# A nanobody against an archaeal Nmd3 domain protein

The target is an archaeal protein containing an Nmd3 N-terminal domain. The site spans a helix, neighboring strands and nearby loops, mixing charged side chains with nonpolar ones.

Target sequence: MAELTVPHSDYFEGVLQLRGGTDEIRTWIVKRVKKDGKALITKIKKVRNGHDFYFSDQHYLQSFGKKLKQTFPGVLKASRKLHTQHRVTSKILYRVNVLFKPIPFRKEQIITLRGDKVKLLAFGQTAQIQYEKSGKKKNISLEQLMTARS

Starting nanobody: QVQLVESGGSLVQPGGSLRLSCAASGRTSSISMMGWFRQAPGKEREFVAAILLGFAYTNYADSAKGRFTLSRDNTKNTVYLQMNSLKPDDTAVYYCAAGETIFLENPEPAVDYWGQGTQVTVSS

Predicted complex (target, then binder):
């Protein structure tokens, strides 16, 4: 196994912005990156509603975001910004930002969605809810589900 | 504004065991990492072990793996370093350390708070 190195201790090419989450998800992130051995998390900062994980490799971070969403239901958004141009090689350096918001609700939980009480029946790539008053079932996006209150 | 108080340093024989503790007080909610460094006479301070608060993850230096175990009391702001199979070259002042930012690859620059140190001497 090749030893991973970085140009300096604060080096990063992208940030995984975890908003919400659990000890399980945070631990899974650190352990999976170590197990894969393809990139380093050089630092982690606690923020008001989550953690920022600084990744040494932007391409790994992009693929890691997809794996994270496949493992934990949630909303994923990724973007890439021009950050700097490498003085010696003339290569363009980018910052990759991956935002992940895991679903904070459990199966069968009663939540309030736009003023209505609904039961969360299932979720994966979308969520199935059942309105408490009518009994009607509906599929909604995970983005819509994230606007609910418990 | 975090204070760290170590205890448990002692003189032990080679092959012996020792348990260090570090209690944190003050504004501890800002701490993301707690752990231990050590400094032997004439050497630079080196990382030993750290636990990531809010994670189930403990990072060990190679010299500590298999012999030292870092644990935390869930009900207290206290970490413990259990040291087994001690060798003379483990002789050092052991410092408790805490940081608000976690640095996995280079922990010492991330340390915001240091304890006073506790002496561990391994000698026959």
């Amino acid at each position: 196994m090749a030893e991973l190195t970085v140009p300096h201790s604060d080096y990063f090419e992208g940030v995984l912005q975890l908003r919400g989450g659990t000890d399980e998800i945070r631990t899974w992130i650190v352990k999976r990156v170590k197990k894969d051995g393809k990139a380093l998390i050089t630092k982690i900062k606690k923020v008001r509603n989550g953690h920022d994980f600084y990744f040494s490799d932007q391409h790994y971070l992009q693929s890691f975001g997809k794996k994270l969403k496949q493992t934990f239901p949630g909303v994923l958004k990724a973007s890439r910004k021009l950050h700097t141009q490498h003085r010696v090689t003339s290569k363009i350096l980018y910052r990759v930002n991956v935002l992940f918001k895991p679903i904070p609700f459990r199966k069968e939980q009663i939540i309030t969605l736009r003023g209505d009480k609904v039961k969360l029946l299932a979720f994966g790539q979308t969520a199935q809810i059942q309105y408490e008053k009518s009994g009607k079932k509906k599929n909604i996006s995970l983005e819509q589900l994230m606007t609910a209150r418990s | 504004q975090v204070q760290l108080v170590e205890s448990g340093g002692s003189l032990v024989q080679p092959g012996g065991s020792l348990r260090l503790s570090c209690a944190a007080s003050g504004r501890t909610s800002s701490i993301s990492m707690m752990g231990w460094f050590r400094q032997a006479p004439g050497k630079e301070r080196e990382f030993v072990a750290a636990i990531l608060l809010g994670f189930a993850y403990t990072n060990y230096a190679d010299s500590a793996k298999g012999r030292f175990t870092l644990s935390r009391d869930n009900t207290k702001n206290t970490v413990y370093l259990q040291m087994n199979s001690l060798k003379p070259d483990d002789t050092a002042v052991y410092y408790c350390a805490a940081g608000e930012t976690i640095f996995l690859e280079n922990p010492e620059p991330a340390v915001d708070y240091w304890g006073q140190g506790t002496q561990v001497t391994v000698s026959s």

Residues are numbered sequentially along each chain, without an antibody numbering scheme. Every structure and binding outcome here comes from computation rather than experiment. Each trial edits the working design, the best nanobody so far, and is compared with it.

## The CDR2 tip and its neighbors

Can we order p.Phe55Ala with p.Glu105Val without worrying about losing binding? No, predicted binding drops sharply. The binder's Phe55, in CDR2, nestles among target Arg26, Val30, Ile44, His51 and Phe53, while its Glu105, in CDR3, touches target Leu40. The variant yields no reliable model of the complex. Losing the ring plausibly empties a pocket between helix and strands, though either edit could contribute.

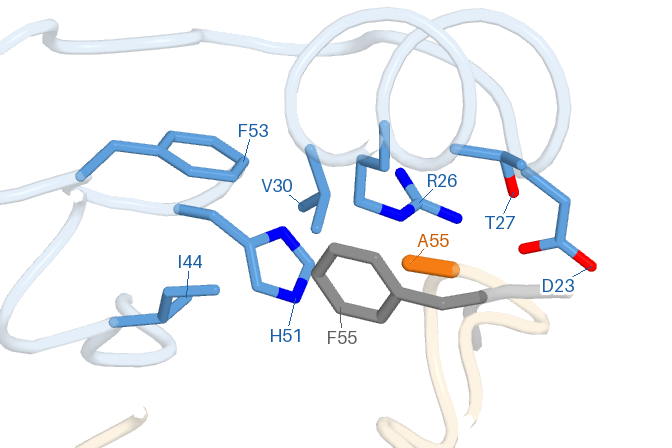
The p.Phe55Ala edit near target Arg26, Val30, Ile44, His51 and Phe53, with the old side chain gray, the new one orange and target residues blue. The close-ups each come from a single predicted structure, whose polar contacts are dashed; the text goes by what most predictions agree on, which may be fewer bonds.

True or false: p.Phe55Asp with p.Leu104His would outperform the working design? False, it is predicted to do far worse, and again cannot be placed with confidence. The binder's Leu104 normally rests on target Ile41 and shares a backbone hydrogen bond with target Thr42. Both edits put polar groups against greasy surfaces, and burying aspartate is probably especially costly.

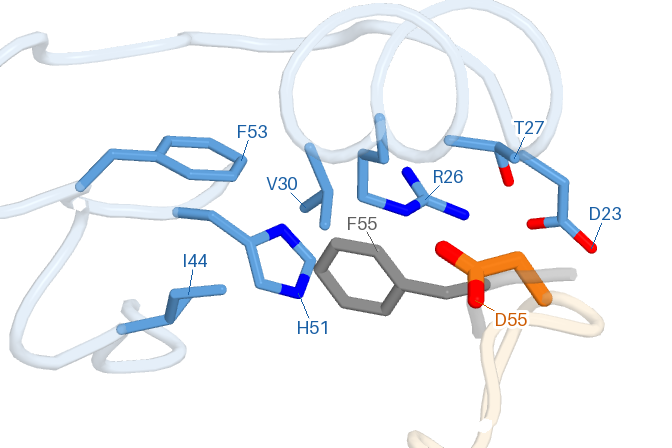
The p.Phe55Asp edit, laid onto the earlier pose, near target Val30, Ile44 and Phe53.

Does p.Ser32Ala with p.Gly54Ser help or hurt? It hurts predicted binding badly. In CDR1, position 32 gives up a faint touch on target Lys46, while the binder's Ser54 keeps glycine's backbone hydrogen bond to target Arg26. Farther away, binder Leu104 gains target Val30 but loses its bond to Thr42, and binder Asn106 leaves target Ser9. These modest shifts do not readily explain so large a drop.

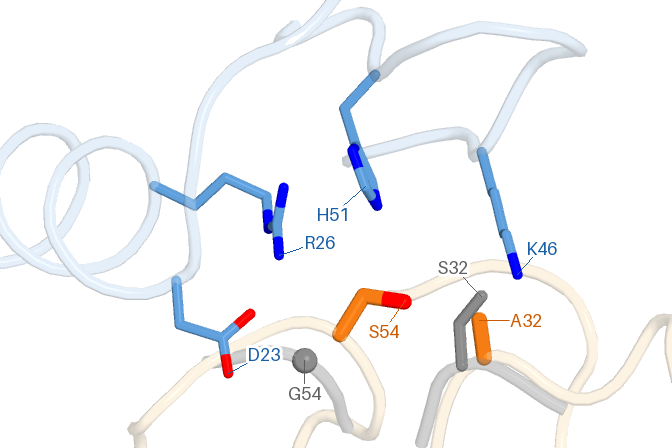
The p.Gly54Ser and p.Ser32Ala edits, with target Arg26, Lys46 and His51.

## CDR3 along the target's strand

Does p.Thr101Leu with p.Glu105Leu disrupt association with the target? Yes, modelled association weakens. Binder position 101 moves from target Lys43 to Lys45, and position 105 adds target Thr42 to its contact with Leu40. More contact need not mean better binding: leucines may suit this lysine-rich surface less well than the polar residues they replace.

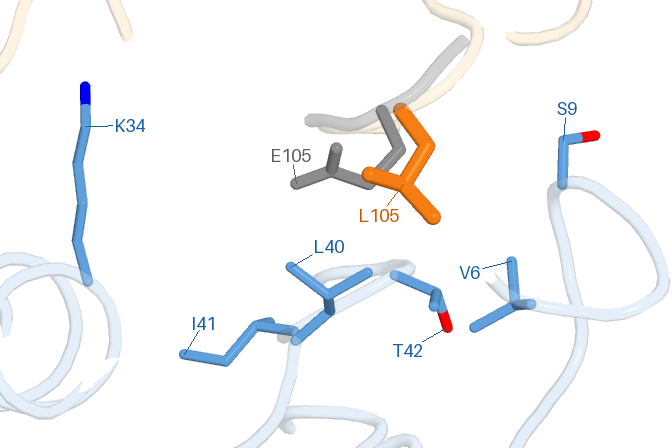
The p.Glu105Leu edit near target Lys34, Leu40 and Thr42.

Is p.Ala56Asn with p.Thr101Tyr safe to order? Yes, binding is expected to hold about steady, so the working design stays. The binder's Asn56 preserves alanine's packing and backbone hydrogen bond with target Thr27, while its Tyr101 trades target Lys43 for Lys45. CDR3 also loses contacts with target Ser9, Asp10 and Thr42, at no evident net cost.

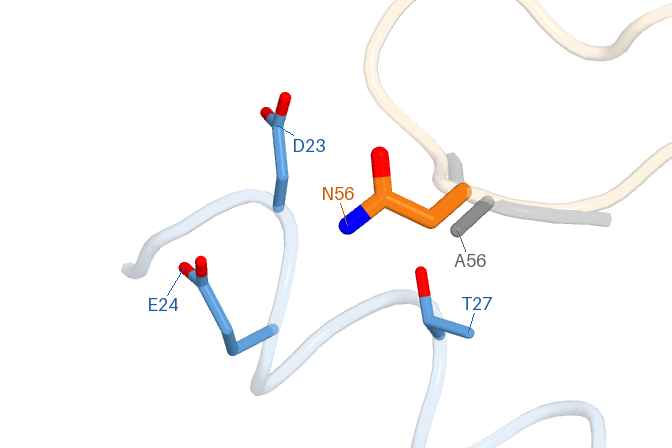
The p.Ala56Asn edit beside target Asp23, Glu24 and Thr27.

True or false: p.Phe103Tyr would beat the working design? True, it is predicted to bind better, and it is carried forward. The binder's ring stays on target Lys43 but no longer packs against Asp10. Binder Thr101 gains target Lys45, and binder Leu104 gains Val30 and Ile44 while losing its Thr42 bond. Binder Tyr57 releases target Val30 and Lys31. A hydroxyl plausibly suits these charged surroundings and lets the loop settle differently.

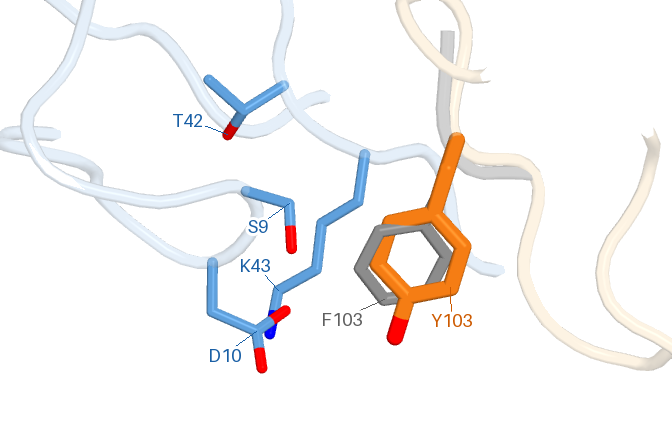
The p.Phe103Tyr edit near target Ser9, Asp10 and Lys43.

## CDR2 beside the helix, with nearby loops

Does p.Gly54Ile with p.Tyr103Ser help or hurt? It hurts greatly in the prediction, leaving no trustworthy bound arrangement. The binder's Gly54 normally bonds through its backbone to target Arg26, and its Tyr103 lies on target Lys43. Branched isoleucine may crowd a polar corner, while serine removes the ring, but their effects cannot be separated.

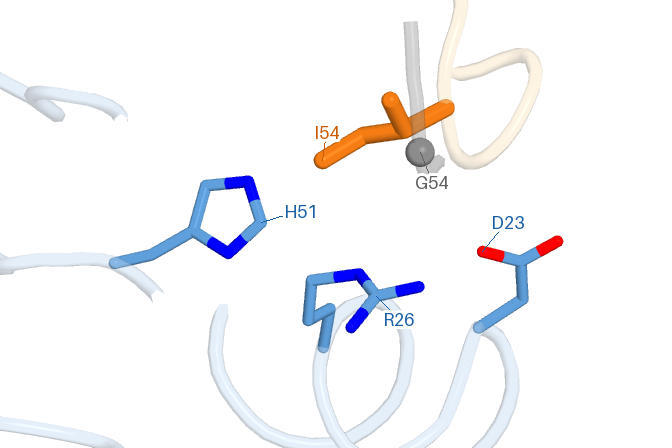
The p.Gly54Ile edit near target Asp23, Arg26 and His51.

Does p.Ile31Thr with p.Leu53Thr disrupt association? Yes, computed association is weaker. The binder's Ile31 only grazes target Lys46, as its Leu53 does His51, and neither threonine holds a lasting contact. Binder Thr101 loses target Lys45, although Tyr57 and Tyr103 regain their earlier packing. The original nonpolar side chains may support the binder's own loops.

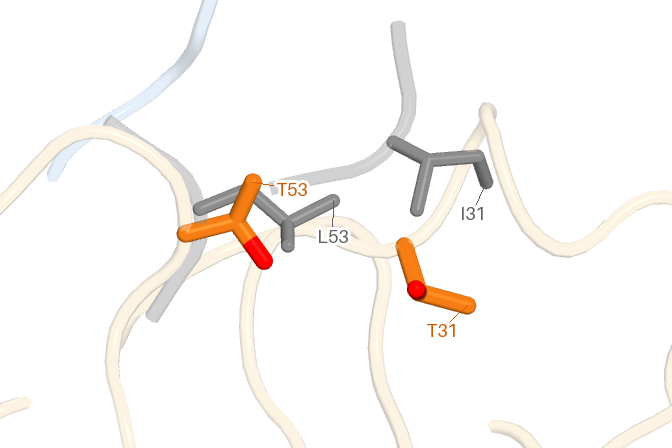
The p.Ile31Thr and p.Leu53Thr edits, with no target residue close enough to draw.

Can we order p.Phe55Ser without fear of losing binding? No, predicted binding falls steeply, and no dependable complex emerges. This edit stands alone, so it isolates the importance of the binder's Phe55. Small, polar serine presumably cannot replace a ring against target Val30, Ile44 and Phe53.

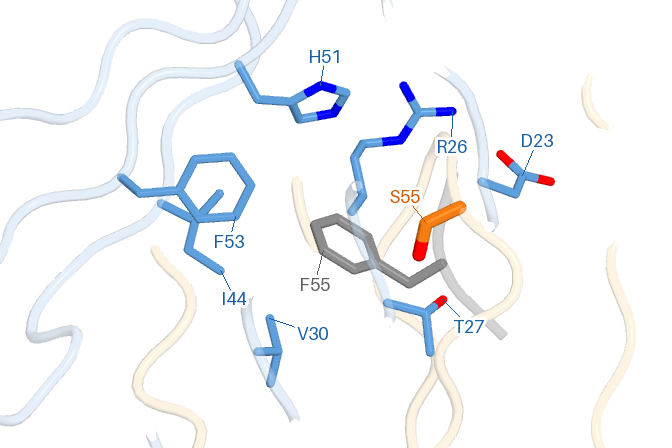
The p.Phe55Ser edit near target Val30, Ile44, His51 and Phe53.

True or false: p.Gly54Asp with p.Ala56Leu would come out ahead? True, predicted binding improves, and both edits join the working design. The binder's Asp54 keeps the backbone bond to target Arg26, packs against Arg26 and His51, hydrogen-bonds to His51 and forms a salt bridge with Lys46. Binder Leu56 retains the contacts with target Thr27 and reaches Asp23. Binder Lys76 also pairs with target Asp23, though near the like-charged Arg26. An acid seems to suit this mostly basic corner, despite Asp23 nearby, but the two edits share the credit.

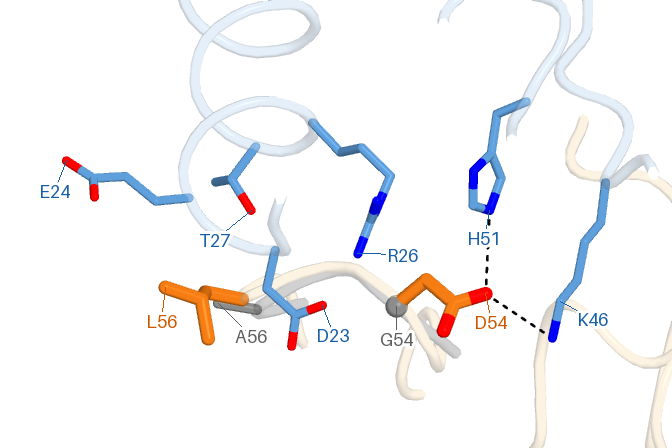
The p.Gly54Asp and p.Ala56Leu edits among target Asp23, Arg26, Thr27, Lys46 and His51.

Does p.Asp54Glu help or hurt? It hurts, according to the model. The binder's Glu54 keeps the salt bridge to target Lys46 and the hydrogen bonds to Arg26 and His51, but its packing shifts from Arg26 to Lys46. Binder Lys76 also parts from target Asp23. With charge unchanged, the longer side chain probably fits less neatly.

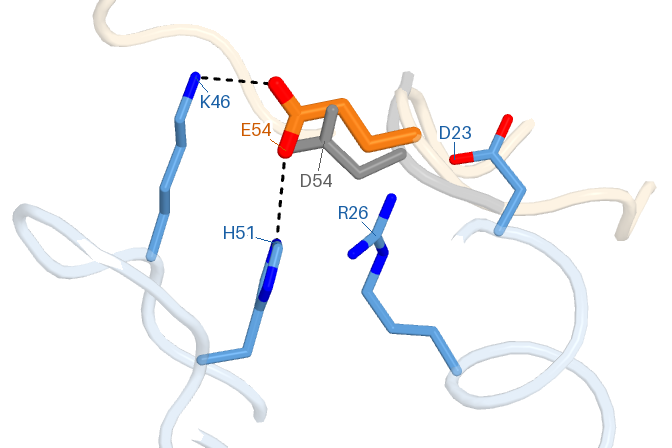
The p.Asp54Glu edit near target Arg26, Lys46 and His51.

Does p.Phe55Tyr with p.Thr101Ser disrupt association? Yes, severely, in the prediction. The binder's Tyr55 touches the same target residues as phenylalanine, but its Asp54 loses packing on target Arg26 and the hydrogen bond to His51. Binder Ser101 merely brushes target Lys43 and Lys45, where threonine packs. The pocket may resist a hydroxyl, or threonine's methyl may be missed.

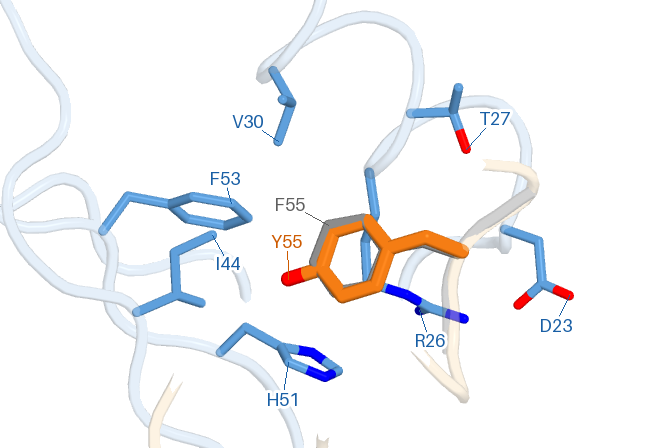
The p.Phe55Tyr edit near target Arg26, Val30, Ile44, His51 and Phe53.

Could we order p.Asp54Gly with p.Leu56Gly and keep our binding? No, binding is expected to drop. The binder's Gly54 retains only the backbone bond to target Arg26, and its Gly56 scarcely reaches target Asp23. Binder Phe55 takes over the backbone bond to target Thr27. Backbone bonds apparently cannot make up for the lost salt bridges and packing, and glycines may also loosen the loop.

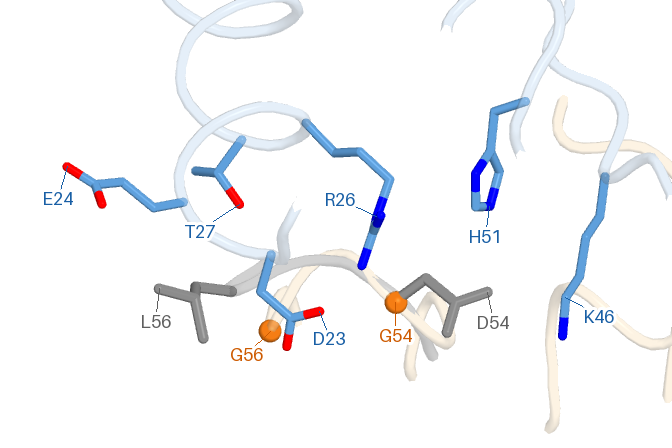
The p.Asp54Gly and p.Leu56Gly edits, with target Asp23, Arg26, Thr27, Lys46 and His51.

## The edges of the interface: CDR3 and CDR1

True or false: p.Glu108Arg with p.Pro109Lys would outperform the working design? True, computed binding is stronger, and both edits are kept. Neither original residue holds steady contact with the target, nor does the new Arg108. The binder's Lys109, however, hydrogen-bonds to target Ser9 and forms a salt bridge with Asp10. Binder Tyr103 now hydrogen-bonds to that aspartate too, and binder Tyr57 packs on target Lys31 and Lys34, while binder Lys76 leaves target Asp23. Charge pairing is a likely explanation, though neither edit is tested alone.

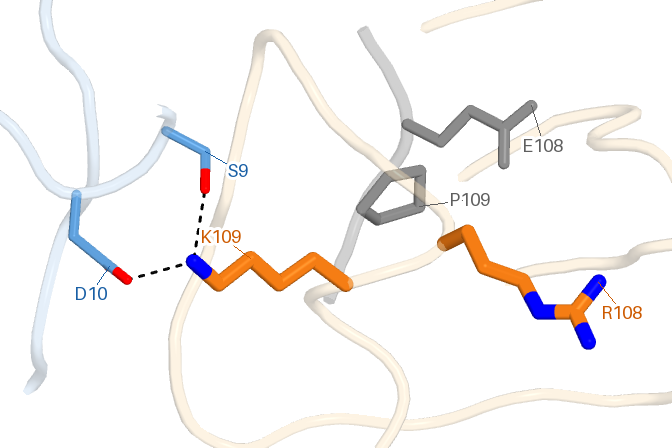
The p.Pro109Lys and p.Glu108Arg edits near target Ser9 and Asp10, with the old binder laid onto the new pose.

Does p.Ser29Asp help or hurt? Neither: predicted binding is about the same, and serine stays. This CDR1 position bonds to target Lys46 through its backbone, which either residue can supply. The added charge finds no salt bridge.

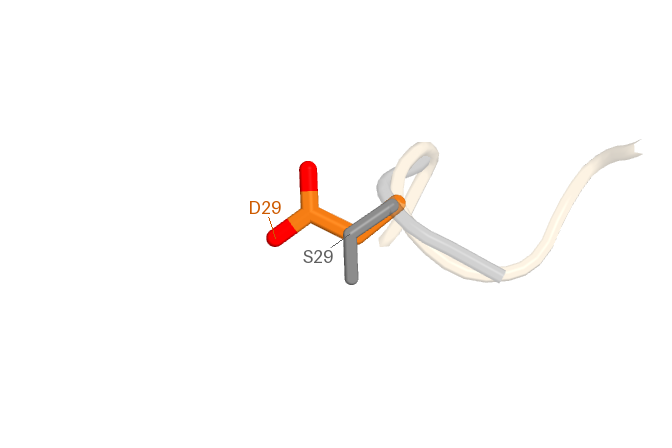
The p.Ser29Asp edit, with no target residue near enough to be shown.

Does p.Ile102Phe with p.Asn106Thr disrupt association? Yes, modelled association is far weaker. The binder's Phe102 keeps isoleucine's packing and backbone pairing with target Ile44, and position 106 still only skims target Ser9. Yet binder Tyr103 loses its hydrogen bond to target Asp10, and binder Glu105 loses a salt bridge with target Lys34. The bulkier ring may nudge CDR3 out of position, though threonine could contribute.

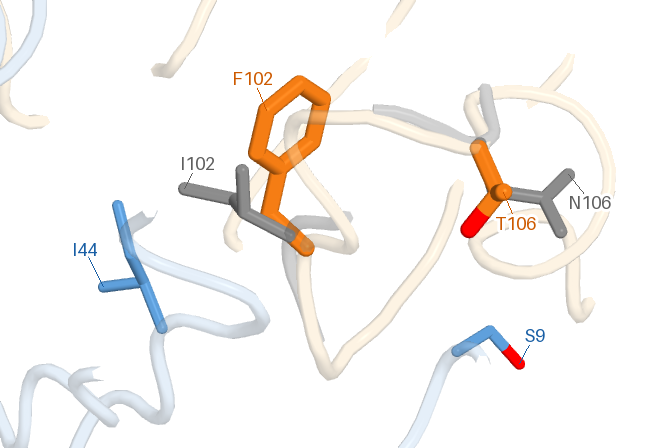
The p.Ile102Phe and p.Asn106Thr edits, with target Ser9 and Ile44.

## The interface as a whole

The best design carries p.Gly54Asp, p.Ala56Leu, p.Phe103Tyr, p.Glu108Arg and p.Pro109Lys. It is predicted to bind far better than the starting nanobody, with a confidently modelled interface.

Final nanobody: QVQLVESGGSLVQPGGSLRLSCAASGRTSSISMMGWFRQAPGKEREFVAAILLDFLYTNYADSAKGRFTLSRDNTKNTVYLQMNSLKPDDTAVYYCAAGETIYLENPRKAVDYWGQGTQVTVSS

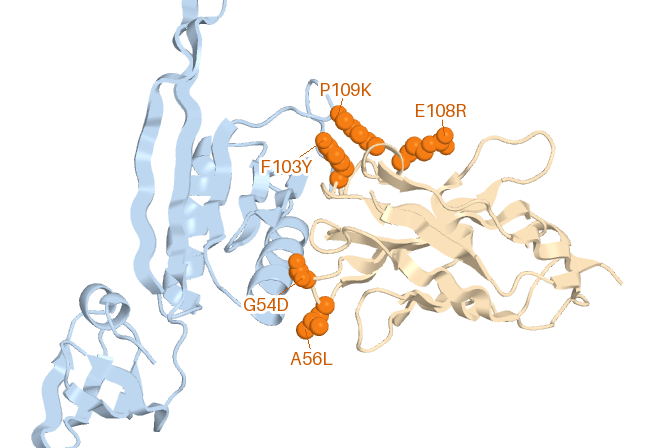
The whole final complex, with the target pale blue, the binder pale orange and side chains that differ from the start as orange spheres.

The predictions favor a nonpolar center with well-matched polar edges. At the center, the binder's Phe55 fills the pocket around target Val30, Ile44 and Phe53, and its Ile102 pairs backbone to backbone with target Ile44. In CDR2, they favor a short acid at 54 facing target Lys46 and His51, together with leucine at 56 against the helix, where Tyr57 also packs. In CDR3, they favor tyrosine at 103 and lysine at 109, introduced with Arg108, to engage target Asp10. Binder Thr101, Leu104 and Glu105 complete the interface at target Lys43, Val30 and Lys34, respectively.

Above all, the predictions argue against replacing the binder's Phe55, since every variant that does so fares far worse. They also discourage lengthening the acid at 54 or stripping 54 and 56 to glycine. Less certainly, because those edits come in pairs, they warn against a bulky ring at 102 and against making the lightly contacting positions 31 and 53 polar.